Side-chain edits in a helical minibinder against a Bacteroidota cupin protein

The binder covers a surface made mostly of loops, with a short stretch of strand, on a cupin type-1 domain-containing protein from Bacteroidota. Aromatic side chains lie there among polar ones and exposed backbone groups. The binder has 63 residues in three helices. Every structure and every effect on binding described here comes from computation, and none has been measured.

Target sequence, which may be one domain of the protein: MERANTNPHIINFVLKRNGNFPNNKLPVLIYRNAISLPAQKNKAANTTQQLFLRNGWSNSWRNGIYDFHHYHSNTHECMAICNGFANIILGGPNGKRIKIKQGDVIILPAGVGHKCTTKSEDFLVVGAYPQGKDYDTNTGTTEEYKNAIKLIRKIPIPKNDPVFGNQGFLKSYWK

Starting binder sequence: VLPEDYTMQDFFEAAKKMNPKHKELFNALFALYKKLHRDGDDSDAGQKLVKAAFRELLRRAAE

Predicted structure:
Amino acid sequence: MERANTNPHIINFVLKRNGNFPNNKLPVLIYRNAISLPAQKNKAANTTQQLFLRNGWSNSWRNGIYDFHHYHSNTHECMAICNGFANIILGGPNGKRIKIKQGDVIILPAGVGHKCTTKSEDFLVVGAYPQGKDYDTNTGTTEEYKNAIKLIRKIPIPKNDPVFGNQGFLKSYWK
Amino acid sequence: VLPEDYTMQDFFEAAKKMNPKHKELFNALFALYKKLHRDGDDSDAGQKLVKAAFRELLRRAAE
């Protein structure tokens, strides 16, 4: 059974447009050590998918983070690190470098670039989307950018924090 | 030269120079790559096969 840490360390920052990576005026949120997960990675992933689903974040997957810069233009995304650790770049090329590890949760606004640069051998992530949106994958072309900026502004603020539900921290940061 | 350690990022950069027919095949391989990720298939065999297909496509595109 999972337990959300009721007092997580929350990192937040805004990423400005970076070339063909639109990013977003909404901040990226990183909840450090936000979920106490089972040590066995498959159990950790199961627990995480159930938590996200209960909070309205679904259409989930379990895998790593792509090793190329990409963004989703039609939905927000959350990711929980279920096992291991990685270094990632947020916001597109030359963007913000962040280390993430088991227990961390990342909430990405639509349009925010992300790429995994290095990872531990058993690195495992669960990703999910508000209302189970069927996400796109954009790689940074000019045509993608032009379409993405139209879609991003239409995406509603999710009703629930993926970890903490209707009383969670998401609404404090995403307005 | 196509090193064995080519990343997907490297494949995207190389694909920018492809003619339309090679880009169509590249996009089909990319769709398969995304589906394997979505389905949770981290198997070495599946990912190695798709990356080998990308490398072969780039080799042919350079001829």
């Amino acid at each position: 059974m999972e337990r959300a840490n009721t007092n997580p360390h929350i990192i937040n920052f805004v990423l400005k447009r970076n070339g063909n990576f639109p990013n977003n005026k909404l901040p990226v949120l990183i909840y450090r050590n936000a979920i106490s997960l089972p040590a066995q990675k498959n159990k950790a992933a199961n627990t995480t998918q159930q938590l996200f689903l209960r909070n309205g974040w679904s259409n989930s997957w379990r895998n790593g983070i792509y090793d190329f810069h990409h963004y989703h233009s039609n939905t927000h995304e959350c990711m929980a690190i279920c096992n291991g650790f990685a270094n990632i770049i947020l916001g597109g090329p030359n963007g913000k470098r962040i280390k993430i590890k088991q227990g961390d949760v990342i909430i990405l606004p639509a349009g925010v670039g992300h790429k995994c640069t290095t990872k531990s051998e058993d690195f495992l992530v669960v990703g999910a989307y508000p209302q189970g949106k069927d996400y796109d994958t954009n790689t940074g072309t000019t045509e993608e950018y032009k379409n993405a900026i139209k879609l991003i502004r239409k995406i509603p603020i999710p009703k629930n924090d993926p970890v903490f539900g209707n009383q969670g921290f998401l609404k404090s940061y995403w307005k | 030269v196509l090193p064995e350690d080519y990343t997907m990022q490297d494949f995207f950069e190389a694909a920018k120079k492809m003619n339309p027919k090679h880009k169509e095949l590249f996009n089909a391989l990319f769709a398969l790559y995304k589906k394997l990720h979505r389905d949770g298939d981290d198997s070495d065999a599946g990912q190695k096969l798709v990356k080998a297909a990308f490398r072969e496509l780039l080799r042919r595109a350079a001829e």

In the starting model, binder M8, Q9 and F12 of helix 1 and F30 of helix 2 gather around target F68. Further along helix 2, binder Y33 lies against target Y66, and binder K34 against target T137. Binder H37 meets target W61, N63, G64 and Y66, and binder R38 reaches target N59. Each design below makes one edit to the best design so far and is compared with it. Edited residues always belong to the binder.

Design 1. The bottom line on Q9->Y is much poorer predicted binding. Binder Q9, in helix 1, rests against target F68 and forms a hydrogen bond to the backbone of target H69. With tyrosine there, the model cannot place the binder with confidence, so no new contacts can be described. A rigid ring probably cannot put a polar group where the flexible glutamine puts its amide, and it may also crowd the loop. The starting design remains the best so far.

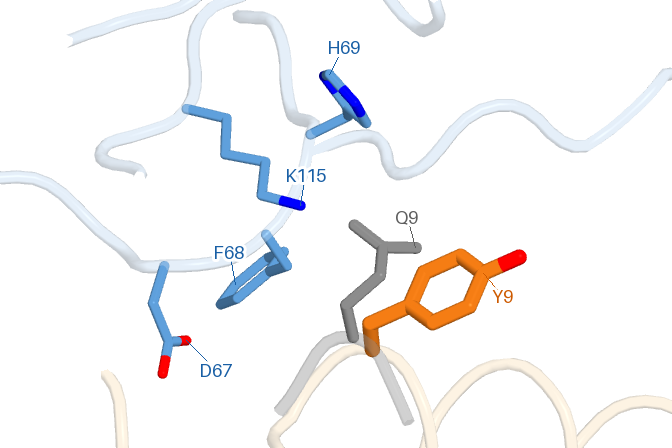
The Q9->Y edit beside target D67, F68, H69 and K115, with the old side chain in gray, the new one in orange and target residues in blue. These views use one predicted model apiece and draw its polar contacts as dashes; a bond that most other predictions lack is treated as absent in the text.

Design 2. According to the prediction, the M8->Q variant binds the target far worse than the best design so far. Binder M8, in helix 1, lies against the ring of target F68, whereas the glutamine variant has no reliable bound arrangement. The two side chains are similar in length, but glutamine ends in a polar amide. A likely reason for the loss is that an amide is costly to bury against a phenyl ring without a hydrogen-bonding partner. M8 stays.

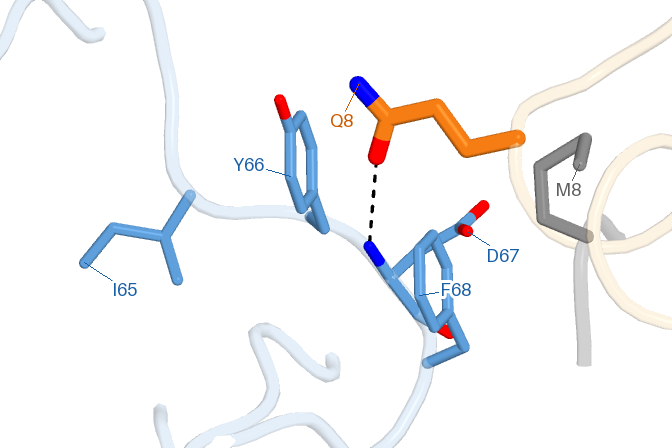
The M8->Q edit with target I65, Y66, D67 and F68.

Design 3. If we introduce R38->I, we can expect much looser binding. Binder R38, in helix 2, donates a hydrogen bond to target N59. Isoleucine is short, branched and nonpolar, so its side chain cannot supply that bond, and the modelled placement of the whole binder becomes uncertain. This suggests that the position needs a polar group on a long reach. The edit is dropped.

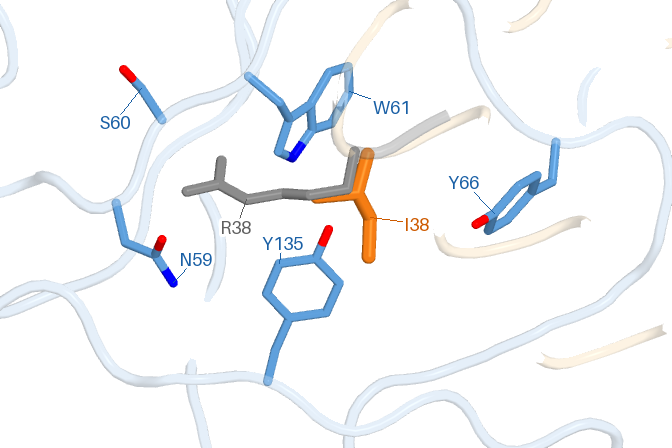
The R38->I edit with target N59, S60, W61, Y66 and Y135.

Design 4. For F12->N, the upshot is a large fall in predicted binding. Binder F12, in helix 1, touches both target F68 and target T139, bridging the loops that carry them. The asparagine variant yields no trustworthy complex. Asparagine is both smaller and more polar than phenylalanine, and this design alone cannot tell which difference matters. F12 remains for now.

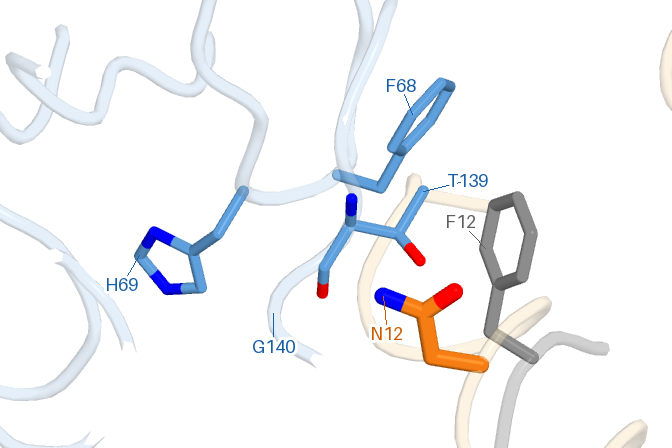
The F12->N edit, with the variant laid onto the earlier design's pose, near target F68, H69, T139 and G140.

Design 5. The M8->I variant is predicted to bind far more weakly than the best design so far. The methionine's contact with target F68 gives way to a model in which the binder has no settled position. Isoleucine is hydrophobic, so polarity cannot be the whole explanation for the losses at position 8. Taken with design 2, the result suggests a need for a side chain that is long and flexible as well as nonpolar. M8 is retained.

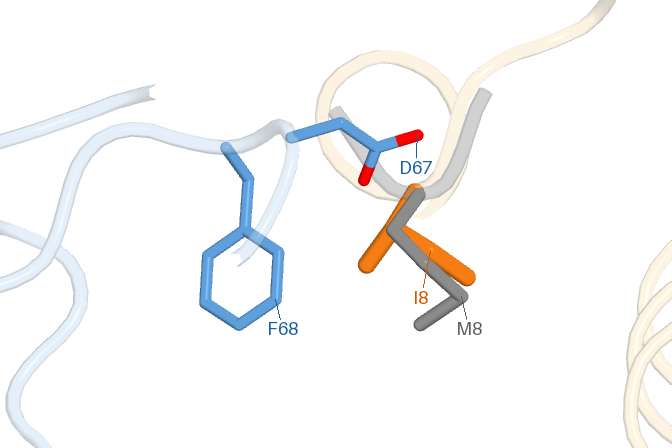
The M8->I edit next to target D67 and F68.

Design 6. With Q9->M in place, the computed outcome is much looser binding. Methionine has roughly the reach of glutamine and could in principle still lie against target F68, but it cannot replace the hydrogen bond to the backbone of target H69. Again the model finds no dependable way to dock the binder. Since both tyrosine and methionine fare badly, the amide of Q9 is probably what suits this spot, and Q9 stays.

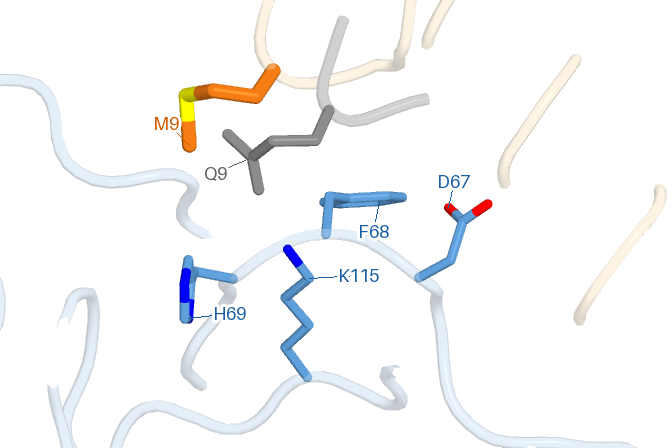
The Q9->M edit among target D67, F68, H69 and K115.

Design 7. The bottom line on F30->Y is a steep drop in predicted binding. Binder F30, in helix 2, sits against target F68 and T139, the same residues that binder F12 touches. Tyrosine adds only a hydroxyl, yet the bound arrangement becomes unreliable. The tip of the ring may lie in a snug, nonpolar space with neither room nor a partner for that group. The starting design is still the best so far.

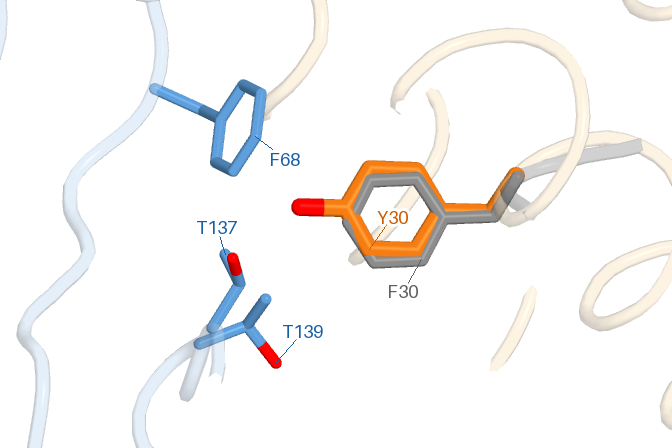
The F30->Y edit, with the variant laid onto the earlier design's pose, near target F68, T137 and T139.

Design 8. According to the prediction, the R38->K variant binds the target better than the best design so far. Like the arginine, the lysine hydrogen-bonds to target N59, and it also bonds to that residue's backbone. It keeps the positive charge and most of the length that isoleucine lacks in design 3. Its compact amino group may fit among the acceptors of this loop more easily than a broad, flat guanidinium group. K38 is carried forward in the new best design so far.

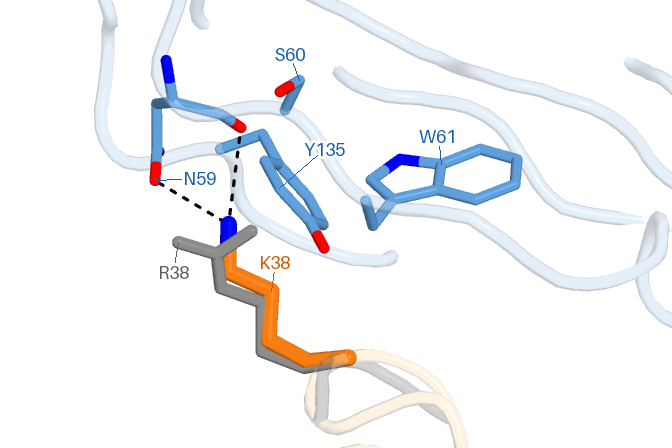
The R38->K edit with target N59, S60, W61 and Y135.

Design 9. If we introduce D5->N, predicted binding holds about steady. Binder position 5 lies in the loop before helix 1, and neither aspartate nor asparagine makes a lasting contact with the target. The edit removes a negative charge while preserving shape, which seems to matter little this far from the interface. It is not adopted.

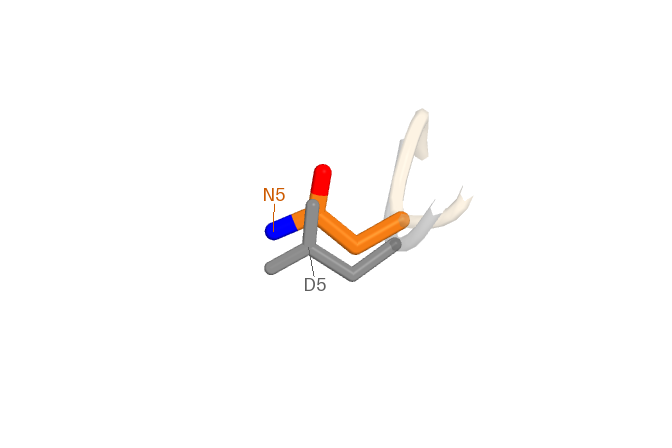
The D5->N edit, with no target residue close enough to be drawn.

Design 10. For H37->A, the verdict is far poorer predicted binding. Binder H37, in helix 2, nestles against target W61, N63 and Y66. Its backbone hydrogen-bonds to target N63, and its side chain to the backbone of target G64. Alanine could in principle keep the backbone bond, but the variant cannot be placed on the target with any certainty. The imidazole ring probably acts as an anchor by offering both a flat packing surface and a polar nitrogen, although this edit does not separate those roles. H37 stays.

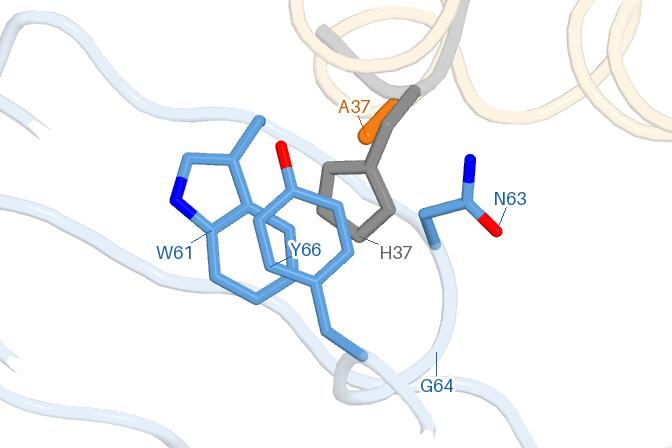
The H37->A edit with target W61, N63, G64 and Y66.

Design 11. The K16->R variant is predicted to bind about as well as the best design so far. Binder K16, in helix 1, has no persistent contact with the target at this stage, and the arginine only grazes target T139, G140 and T141. Elsewhere, binder D42 gains a hydrogen bond to target N63. These additions bring no evident benefit, and one long, positive side chain appears to serve about as well as the other. K16 is kept.

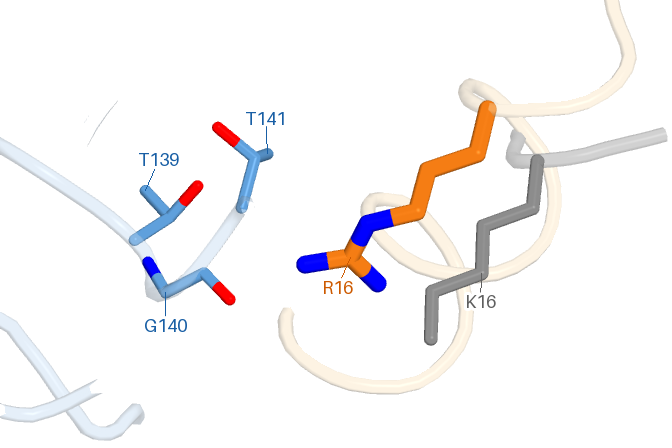
The K16->R edit near target T139, G140 and T141.

Design 12. With F12->V, the model predicts tighter binding. Valine touches target F68 and T139 just as phenylalanine does, and the differences appear at other positions. Binder Q9 gains a hydrogen bond to target K115, while binder K16 now bonds to the backbone of target T139 and leans on target T141. A salt bridge between binder K51 and target D67 is lost. The smaller side chain may let helix 1 settle into a better fit with the target. It also suggests that the trouble with asparagine in design 4 is polarity more than size. V12 joins K38 in the new best design so far.

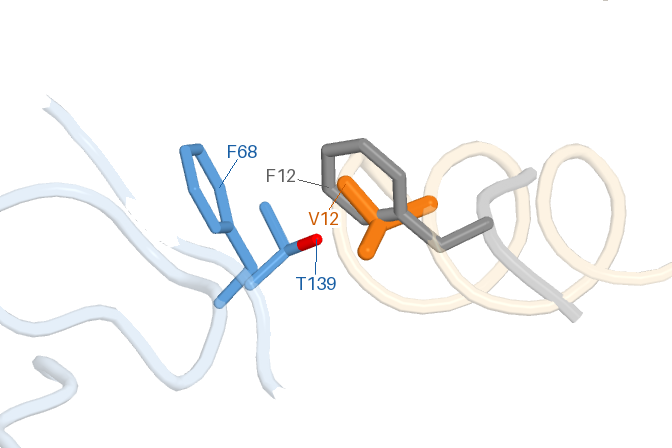
The F12->V edit against target F68 and T139.

Design 13. The bottom line on K16->F is much weaker predicted binding. Phenylalanine preserves the lysine's contact with target T141 but cannot make its hydrogen bond to the backbone of target T139. The bond between binder Q9 and target K115 also disappears, so polar contacts gained in design 12 are undone. Together with the tolerance of arginine, seen before V12 is present, this points to a preference for a flexible hydrogen-bond donor at position 16. The edit is dropped.

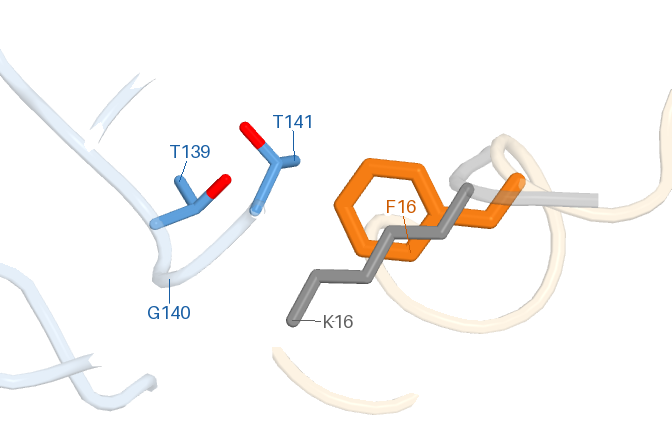
The K16->F edit near target T139, G140 and T141.

Design 14. According to the prediction, the F26->Y variant binds much the same as the best design so far. Binder position 26 is in helix 2, and neither ring has a regular contact with the target. The same added hydroxyl is very costly at position 30, so the difference plausibly comes from whether the ring meets the target. F26 stays.

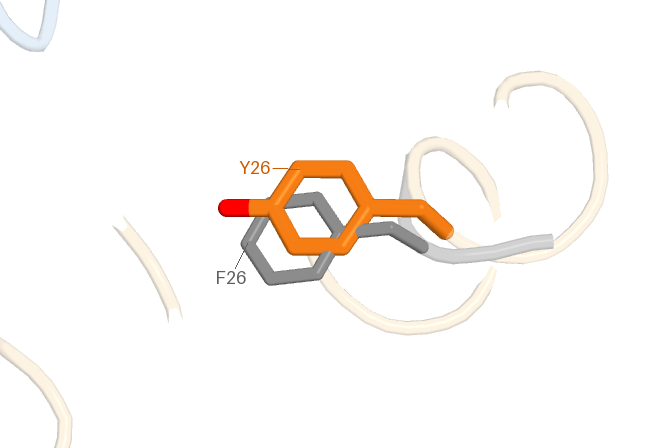
The F26->Y edit, which has no target residue near enough to show.

Design 15. If we introduce K51->L, we can expect essentially unchanged binding. Binder K51, in helix 3, has already lost its salt bridge to target D67 in design 12, and leucine does not engage the target either. Removing the charge therefore seems to give up nothing that the interface still uses. The edit is not carried forward.

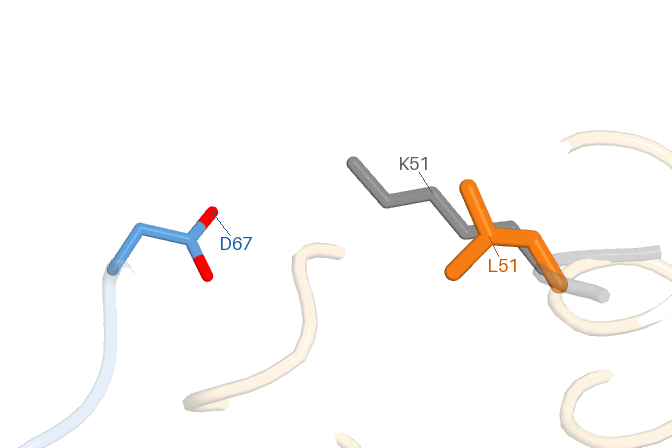
The K51->L edit with target D67.

Design 16. For Q47->M, predicted binding comes out about the same. Binder position 47 is also in helix 3 and holds no stable contact with the target before or after the edit. The same exchange is highly unfavorable at position 9, where the amide has a partner on the target, but here there is no such bond to lose. Q47 remains.

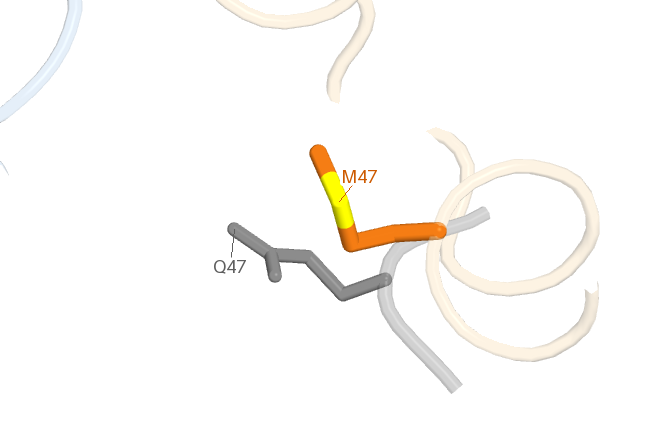
The Q47->M edit, with no target residue within drawing range.

Design 17. The D41->G variant is predicted to bind on a par with the best design so far. Binder D41 lies in the loop between helices 2 and 3, and neither it nor the glycine keeps in touch with the target. The loop appears to tolerate losing a charge and gaining flexibility. The edit is not adopted.

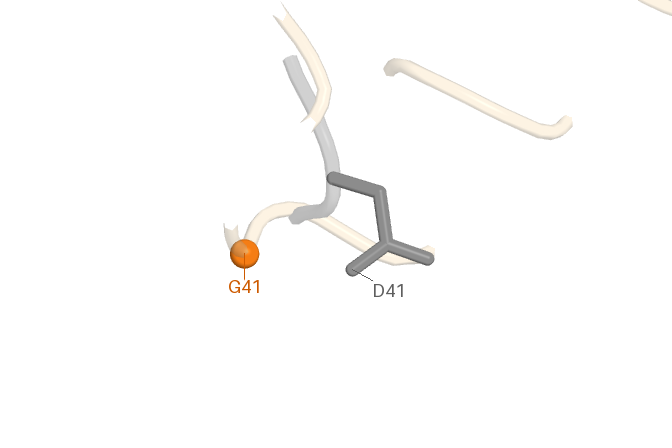
The D41->G edit, with no target residue close enough to appear.

The best design overall is design 12, which carries R38->K and F12->V. It is predicted to bind far better than the starting design, and its interface is modelled with confidence. In its final model, binder F30 also touches target T137, and binder K38 also bonds to the backbone of target S60.

Final binder sequence: VLPEDYTMQDFVEAAKKMNPKHKELFNALFALYKKLHKDGDDSDAGQKLVKAAFRELLRRAAE

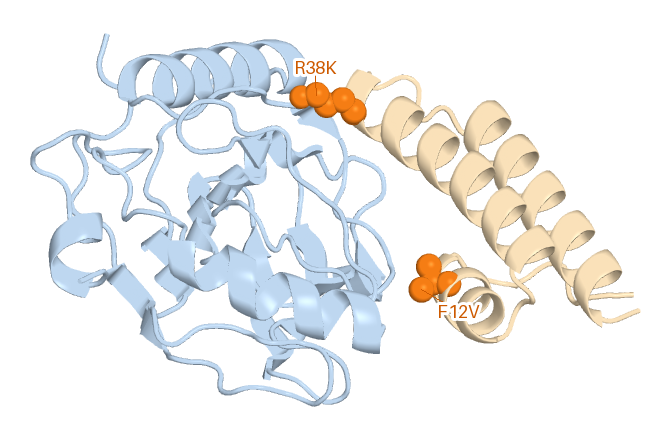
The whole final complex, with the target in pale blue, the binder in pale orange and the side chains that differ from the start as orange spheres.

Against this target, the predictions favor a closely fitted nonpolar cluster around target F68 and T139. They prefer a long, flexible methionine at binder position 8, a small hydrophobic valine at 12 and a phenylalanine at 30. Histidine at binder position 37 appears to anchor the interface against target W61, N63, G64 and Y66. Binder Y33 and K34 add contacts with target Y66 and T137, though neither is tested by an edit.

Around these contacts, the predictions favor flexible polar side chains that can reach the backbone of the target's loops: glutamine at binder position 9 for target H69 and also K115, lysine at 16 for target T139, and lysine at 38 for target N59 and S60. They disfavor added polar groups at 8, 12 and 30, a short branched residue at 8, aromatic or nonpolar replacements at 9, 16 and 38, and removal of the ring at 37. The edits tried at binder positions 5, 26, 41, 47 and 51 leave predicted binding about where it is.